A tyrosine sits on an exposed strand of the target, the SecDF P1 head subdomain domain-containing protein from Rhodoplanes, with a helix bearing charged residues nearby. The binder is an antibody Fv that spans both features.

Target sequence, possibly one domain of the full protein: MRLVVLLAAGTSAAVAEPIWLEVSQAIYGTDQRSGQAVVNFILTTAGREVFARFTAENVGRRIDIRVDGRTMLRPVVREAVNGGVGQIPVATVDEGRVLARRLGAEGARLEVEAAE

Starting heavy and light chains: VH: QVQLVQSGAEVKKPGSSVKVSCKASGGSIRTLLISWVRQAPGQGLEWMGWIISVLRKTNYAQKFQGRVIITADESSNTAYMELNSLKSEDTAVYYCAKLYDEFIVRRKPNDNDNFDIWGQGTMVTVSS VL: DIVLTQTPLSLPVSLGDQASISCRSSQSLQDDFLKNNLHWYLQKPGQSPKLLIYKASNRASGVPDRFSGSGSGTDFTLKISRVEAEDLGVYFCSQVSGSGTYTFGAGTKLELK

Computed backbone of the complex, before any changes:
Amino acid sequence: MRLVVLLAAGTSAAVAEPIWLEVSQAIYGTDQRSGQAVVNFILTTAGREVFARFTAENVGRRIDIRVDGRTMLRPVVREAVNGGVGQIPVATVDEGRVLARRLGAEGARLEVEAAE
Amino acid sequence: QVQLVQSGAEVKKPGSSVKVSCKASGGSIRTLLISWVRQAPGQGLEWMGWIISVLRKTNYAQKFQGRVIITADESSNTAYMELNSLKSEDTAVYYCAKLYDEFIVRRKPNDNDNFDIWGQGTMVTVSS
Amino acid sequence: DIVLTQTPLSLPVSLGDQASISCRSSQSLQDDFLKNNLHWYLQKPGQSPKLLIYKASNRASGVPDRFSGSGSGTDFTLKISRVEAEDLGVYFCSQVSGSGTYTFGAGTKLELK
Repeated sequence: MRLVVLLAAGTSAAVAEPIWLEVSQAIYGTDQRSGQAVVNFILTTAGREVFARFTAENVGRRIDIRVDGRTMLRPVVREAVNGGVGQIPVATVDEGRVLARRLGAEGARLEVEAAE
Repeated sequence: QVQLVQSGAEVKKPGSSVKVSCKASGGSIRTLLISWVRQAPGQGLEWMGWIISVLRKTNYAQKFQGRVIITADESSNTAYMELNSLKSEDTAVYYCAKLYDEFIVRRKPNDNDNFDIWGQGTMVTVSS
Repeated sequence: DIVLTQTPLSLPVSLGDQASISCRSSQSLQDDFLKNNLHWYLQKPGQSPKLLIYKASNRASGVPDRFSGSGSGTDFTLKISRVEAEDLGVYFCSQVSGSGTYTFGAGTKLELK
């Protein structure tokens, strides 16, 4: 029925281009203090600069952090991130290994976008 | 191409502290995982802990938790290991090293083939 | 902590001998990709240690093919097919856990008879 399609098409979509962050390194393991399995990513100089600008523009807003188009987390930006690093919690160390190897692989896409 | 150069030998009294430096050249310490490993005379290797300064993250061996402090200064490209409350059993050669691991994954595949880098060692003697 | 037990602690040889060094782990070192995370270092007299074998069987860069590593799970072996004078020193097995903690075996001293 055209009515269902028209209601879905009636939503205005903001056209936002996700921002790709160039990764230099990824480190998986457990955080010694919390025991949480994590992946720490370290950006290149270019990625660091892009992420610093993005986070400064989005303080107080929720953002999407995606790997290969899949949302990994939706944090609220508390302050600008100038260090070029971030952390993605994972369920297990083995999942952290897979993610870190993906982030280190050619063609991997670490992306950020404002979520509203 | 990265080299690690350590500070000179030290003689210390029981109960005091020692701080050994480890300066990197040929590359930045910022993204290196720097371990400290000691070797008592005629004994084996004993891992003490590591630091990766860009993450401001340390990890300590349980045996040394509370006695060892590992730090880094990115501006001088130098890592430090401080060992407190020294005893005669702490007499050893202290190495800084990037040890083999695969939990650090680098974007460029050849960077994952960097195996290990060791400093020359620093003899610390604890005697009265 | 994972304990690595090396045998023998001292291995006297003549040049040209085959040598065999064992390392046993208190826990399996095999990961979900069936790779064995056991490594070997050689410390020559008066030198810092240096990586020799990684992931049980892979030679580090510049390591001669007379060195070979084998084993899986908890039992690992380093073999030298024909000992040369430059091979003398102390051999250590090593591992790093998923929590980022390292351990070393006690070492095996390869020395002339």

The structures and effects described here are model predictions, untested by experiment. Numbering runs sequentially along each chain, not by an antibody scheme. Binder residues are marked heavy or light, and all others belong to the target.

At the start, CDR-H3 pairs its backbone with S24, A26 and that tyrosine, Y28. CDR-H2 covers N40, I42 and V85, while CDR-L1 meets the helix at D94 and R97. Each trial is compared with the parent, the best design so far.

Trial 1 combines heavy L55Q and heavy R107M, and is predicted to destabilize the complex severely. In the parent, heavy L55 rests on N40, I42 and V85, while heavy R107 pairs with the S24 backbone and lies against G104. The variant has no reliable pose, so neither its contacts nor each mutation's share of the loss can be read.

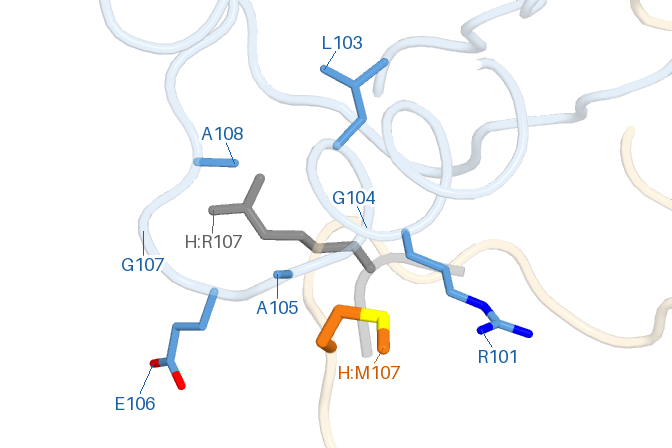
Heavy R107M, overlaid on the parent's pose near target R101 and L103 to A108, with the old side chain gray, the new one orange and target residues blue. Throughout, dashed lines are the polar contacts of just the one model drawn; some don't hold up in repeat predictions, and the text doesn't count them.

Trial 2 makes heavy L55T, and the modelled interaction gets stronger. The smaller threonine in CDR-H2 keeps N40 but leaves I42 and V85. Heavy F103 also loses its contact with I27, and heavy R106 its hydrogen bond to Q25. These losses do not explain the gain. The variant becomes the parent.

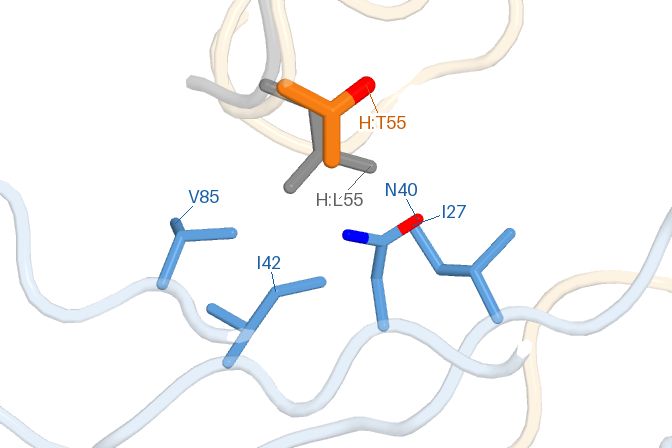
Heavy L55T with target I27, N40, I42 and V85.

With heavy R107K in trial 3, the modelled interaction gets much weaker. The parent's arginine hydrogen-bonds to the backbone of L103 and A108, around the end of the helix. Lysine keeps the S24 pairing and the G104 contact and touches V23, but loses those bonds. Positive charge alone seems insufficient, probably because arginine's branched tip can reach several backbone oxygens at once.

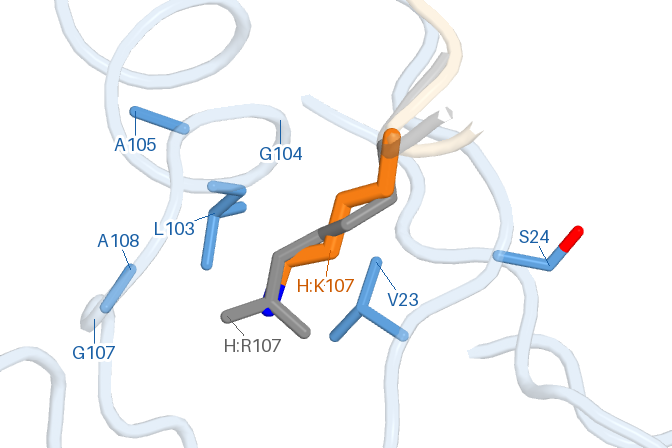
Heavy R107K with target V23, S24, L103, G104, A105 and A108.

Trial 4 pairs heavy R107K with light G98D and is predicted to destabilize the complex. Lysine again misses the bonds to L103 and A108. In CDR-L3, where glycine only grazed G29, T30 and V93, aspartate packs against V93 and forms a salt bridge with R97, while light D31 loses its own bridge to R97. The setback is smaller than with lysine alone, suggesting that the aspartate partly compensates. The parent stands.

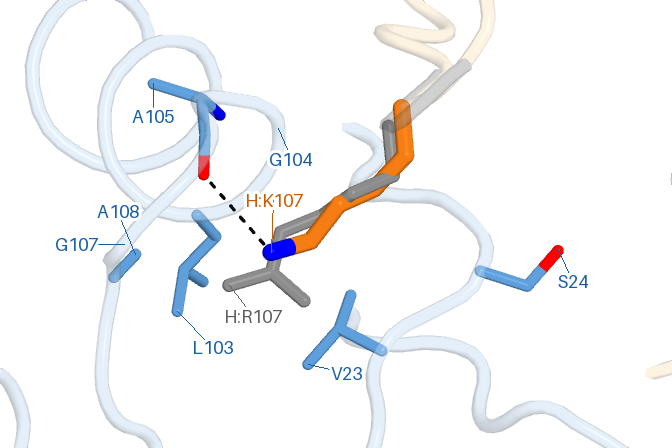
Heavy R107K in trial 4, with target V23, S24, L103, G104, A105 and A108.

Light G98M, in trial 5, makes the modelled interaction weaker. Methionine reaches V93 and D94, filling space that glycine left open. Extra contact is evidently not enough, perhaps because a nonpolar chain crowds the charged D94 without offering it a partner.

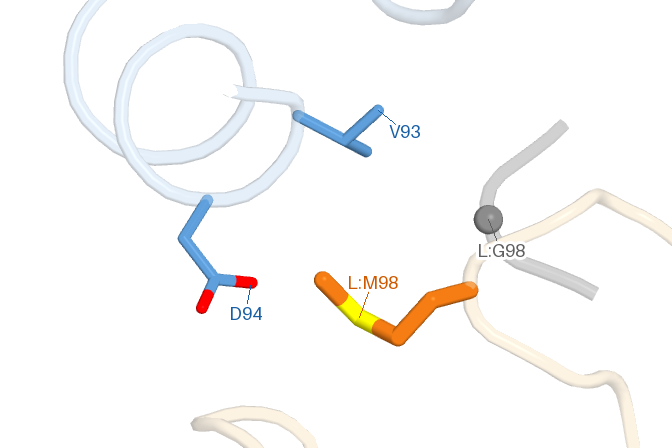
Light G98M with target V93 and D94.

Trial 6, heavy I104Y, is predicted to destabilize the complex greatly. The isoleucine lies against I27, within the stretch of CDR-H3 that follows the target strand. No dependable pose emerges for tyrosine, so it is only a guess that the ring is too bulky to fit there.

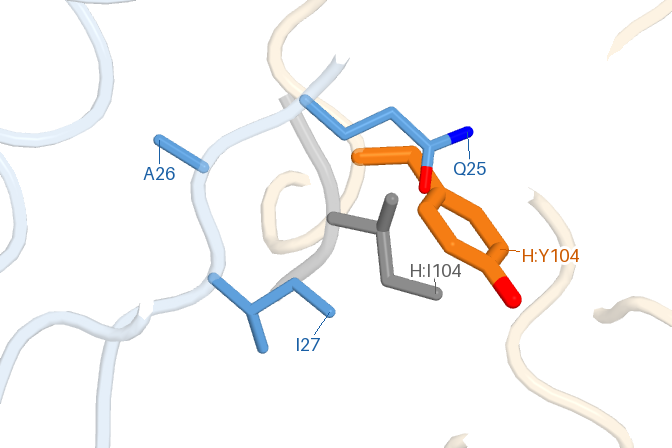
Heavy I104Y with target Q25, A26 and I27.

Trial 7 brings together heavy T31K and light G98D, and the modelled interaction gets much stronger. In CDR-H1, threonine touched and hydrogen-bonded to Q25. The longer lysine hydrogen-bonds to S24, lies along S24, Q25 and I42, and bonds to Q25 through its backbone. Light D98 packs against V93 and makes a backbone-to-backbone hydrogen bond with T30.

Heavy V54 gains V85 and heavy T55 shifts from N40 to I42 and V85, although heavy E102 loses its salt bridge with R101. Better anchoring at both ends of the strand may explain the gain, but the credit cannot be divided here. Both mutations carry forward.

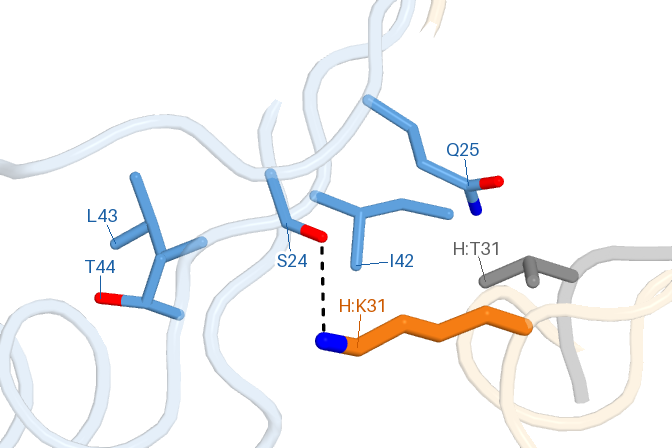
Heavy T31K with target S24, Q25, I42, L43 and T44.

After heavy I104V and light D98Q in trial 8, the modelled interaction is weaker. Valine, one carbon shorter, keeps I27 but no longer reaches Q25. Glutamine keeps V93 and hydrogen-bonds to D94, but gives up the backbone bond with T30. Heavy K31 and heavy T55 also slip off I42. Either mutation could be responsible.

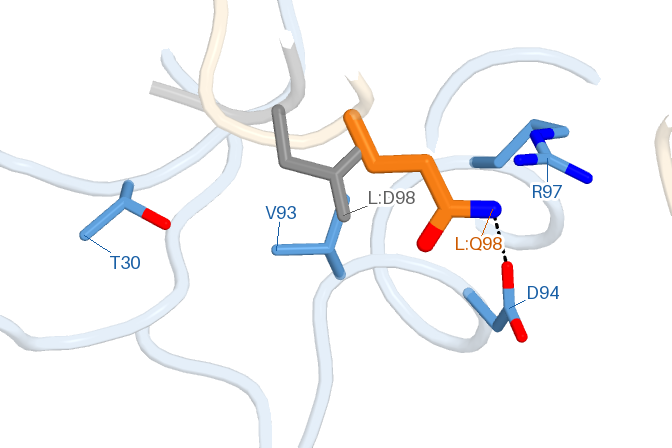
Light D98Q with target T30, V93, D94 and R97.

Heavy R106N, in trial 9, is predicted to destabilize the complex sharply. Arginine lay against Q25, and asparagine hydrogen-bonds to it instead. The pose shifts, with heavy K31 losing its packing against Q25 and I42, and light F33 leaving R101. The long side chain may help seat the loop in a way that a short polar one cannot.

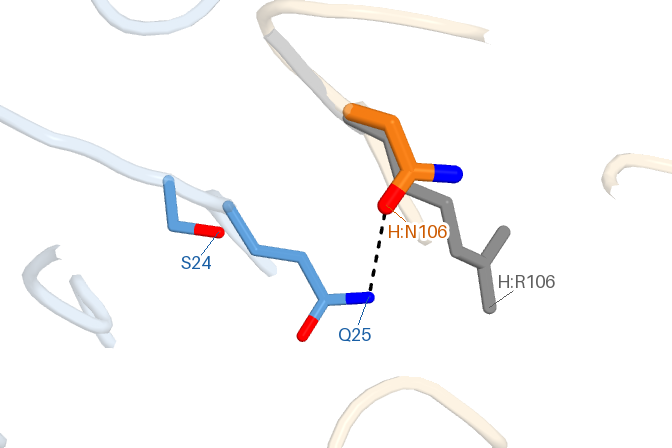
Heavy R106N with target S24 and Q25.

Trial 10 introduces heavy T55I and light S99W, and the modelled interaction becomes far weaker. Isoleucine adds N40 to threonine's contacts with I42 and V85, and tryptophan presses against T30, which serine scarcely reached. However, heavy K57 loses its salt bridge with D31, and heavy K31 its packing against S24. The added bulk may displace neighbouring loops, though neither mutation is tested alone.

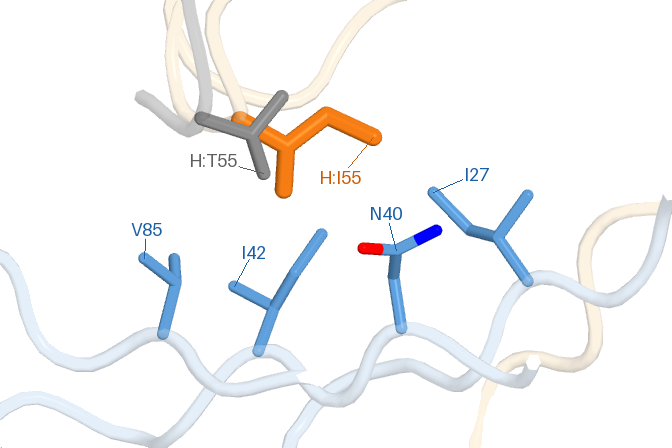
Heavy T55I with target I27, N40, I42 and V85.

In trial 11, heavy F103Y with light F33Q is predicted to destabilize the complex strongly. Tyrosine keeps I27 and Y28 and adds G29, but a side-chain hydrogen bond to the Y28 backbone replaces the backbone pairing. Heavy E102 also loses its bond to Y28. In CDR-L1, phenylalanine covered R97, V98 and R101, whereas glutamine touches only R101. Disturbed strand pairing and reduced helix coverage are both plausible causes, and a new salt bridge from light D32 to R101 does not offset the loss.

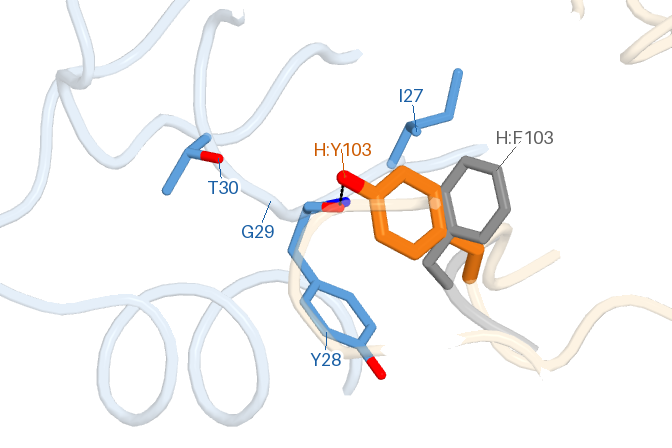
Heavy F103Y with target I27, Y28, G29 and T30.

Trial 12 makes heavy V54I and heavy T55L, which together are predicted to stabilize the complex. Isoleucine keeps valine's contacts with I42 and V85, while leucine covers both and adds N40. Heavy R30 loses its bond to the G83 backbone, and heavy K31 its packing against S24 and Q25. Larger aliphatic side chains may cover this mostly nonpolar patch better. Yet threonine outperformed leucine in trial 2, so the preference may depend on the surrounding residues. This variant is the new parent.

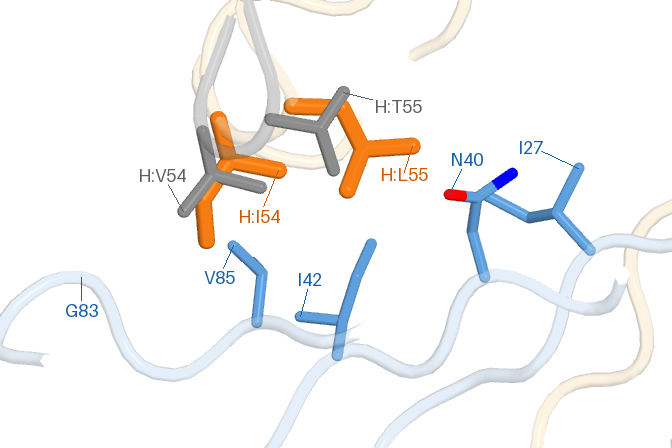
Heavy T55L and heavy V54I with target I27, N40, I42, G83 and V85.

Heavy R106P and light D32S, in trial 13, leave the modelled interaction much weaker. Proline hardly meets Q25, where arginine packed, and it constrains the backbone of the loop. Light D32 lay against D94 and R97 and formed a salt bridge with R97, whereas serine only brushes D94. Heavy I104 also leaves Q25, and light D98 loses its bond with T30. Relieving the like-charge pairing with D94 does not rescue the combination.

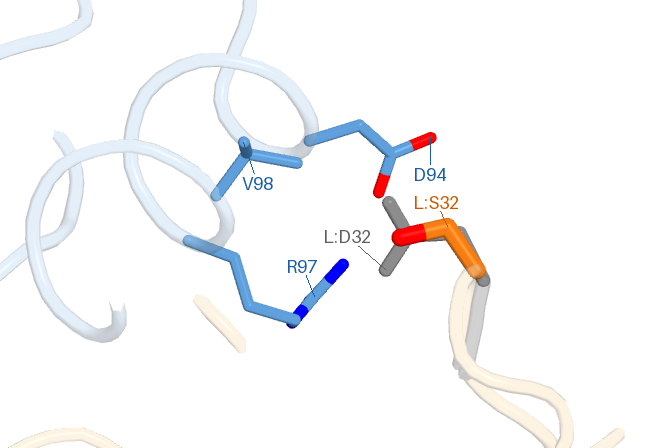
Light D32S with target D94, R97 and V98.

Trial 14 makes heavy R107Y, and the modelled interaction weakens greatly. Tyrosine preserves the S24 pairing and spreads over G104, A105 and E106, but loses arginine's hydrogen bonds to the backbone of A105 and A108. Light D98 gains a salt bridge with R97, which is not enough. As with lysine, the missing bonds at the end of the helix are the likely cause.

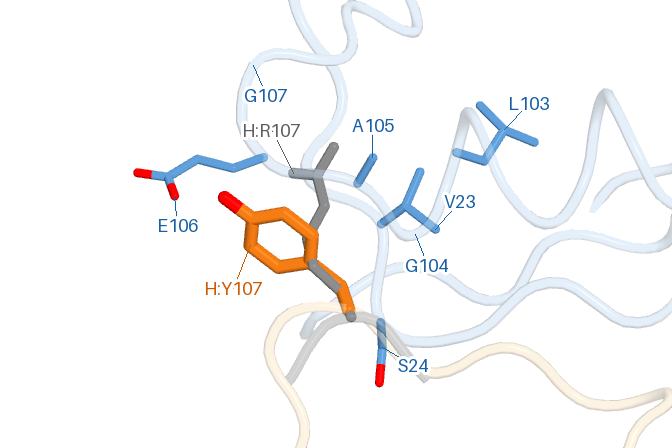
Heavy R107Y with target V23, S24 and L103 to G107.

The best design overall comes from trial 12. It differs from the start by heavy T31K, heavy V54I and light G98D, with heavy L55 restored. Its predicted interface is confident, and its modelled interaction is far stronger than the starting design's.

Final heavy and light chains: VH: QVQLVQSGAEVKKPGSSVKVSCKASGGSIRKLLISWVRQAPGQGLEWMGWIISILRKTNYAQKFQGRVIITADESSNTAYMELNSLKSEDTAVYYCAKLYDEFIVRRKPNDNDNFDIWGQGTMVTVSS VL: DIVLTQTPLSLPVSLGDQASISCRSSQSLQDDFLKNNLHWYLQKPGQSPKLLIYKASNRASGVPDRFSGSGSGTDFTLKISRVEAEDLGVYFCSQVSDSGTYTFGAGTKLELK

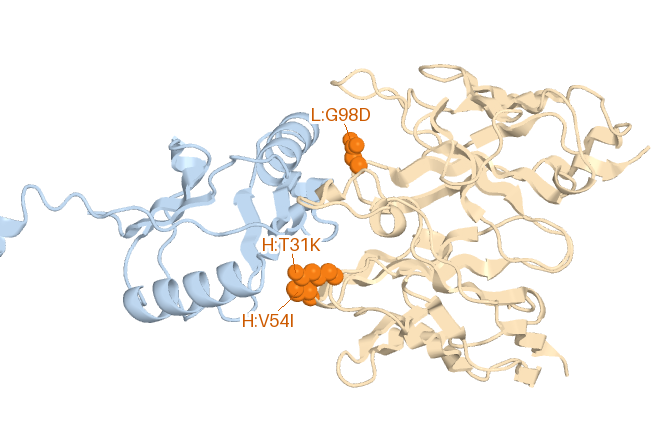
The whole final complex, with the target pale blue, the binder pale orange and side chains that differ from the start as orange spheres.

For this target, the predictions favor a CDR-H3 whose backbone pairs with S24, A26 and Y28 through heavy R107, heavy V105 and heavy F103. The clearest side-chain preferences are arginine at heavy 107, bonding to the backbone where the helix ends, and arginine at heavy 106, lying against Q25. Isoleucine at heavy 104 suits Q25 and I27.

Around that core, the favored combinations place lysine at heavy 31 beside S24, aspartate at light 98 beside T30 and V93, and isoleucine and leucine at heavy 54 and 55 over I42 and V85. Light D32 and light F33 supply an acid and an aromatic ring against R97, though they are only changed alongside other mutations. The predictions argue against replacing either CDR-H3 arginine, putting tyrosine at heavy 104 or methionine at light 98, and trading backbone hydrogen bonds for extra side-chain contact.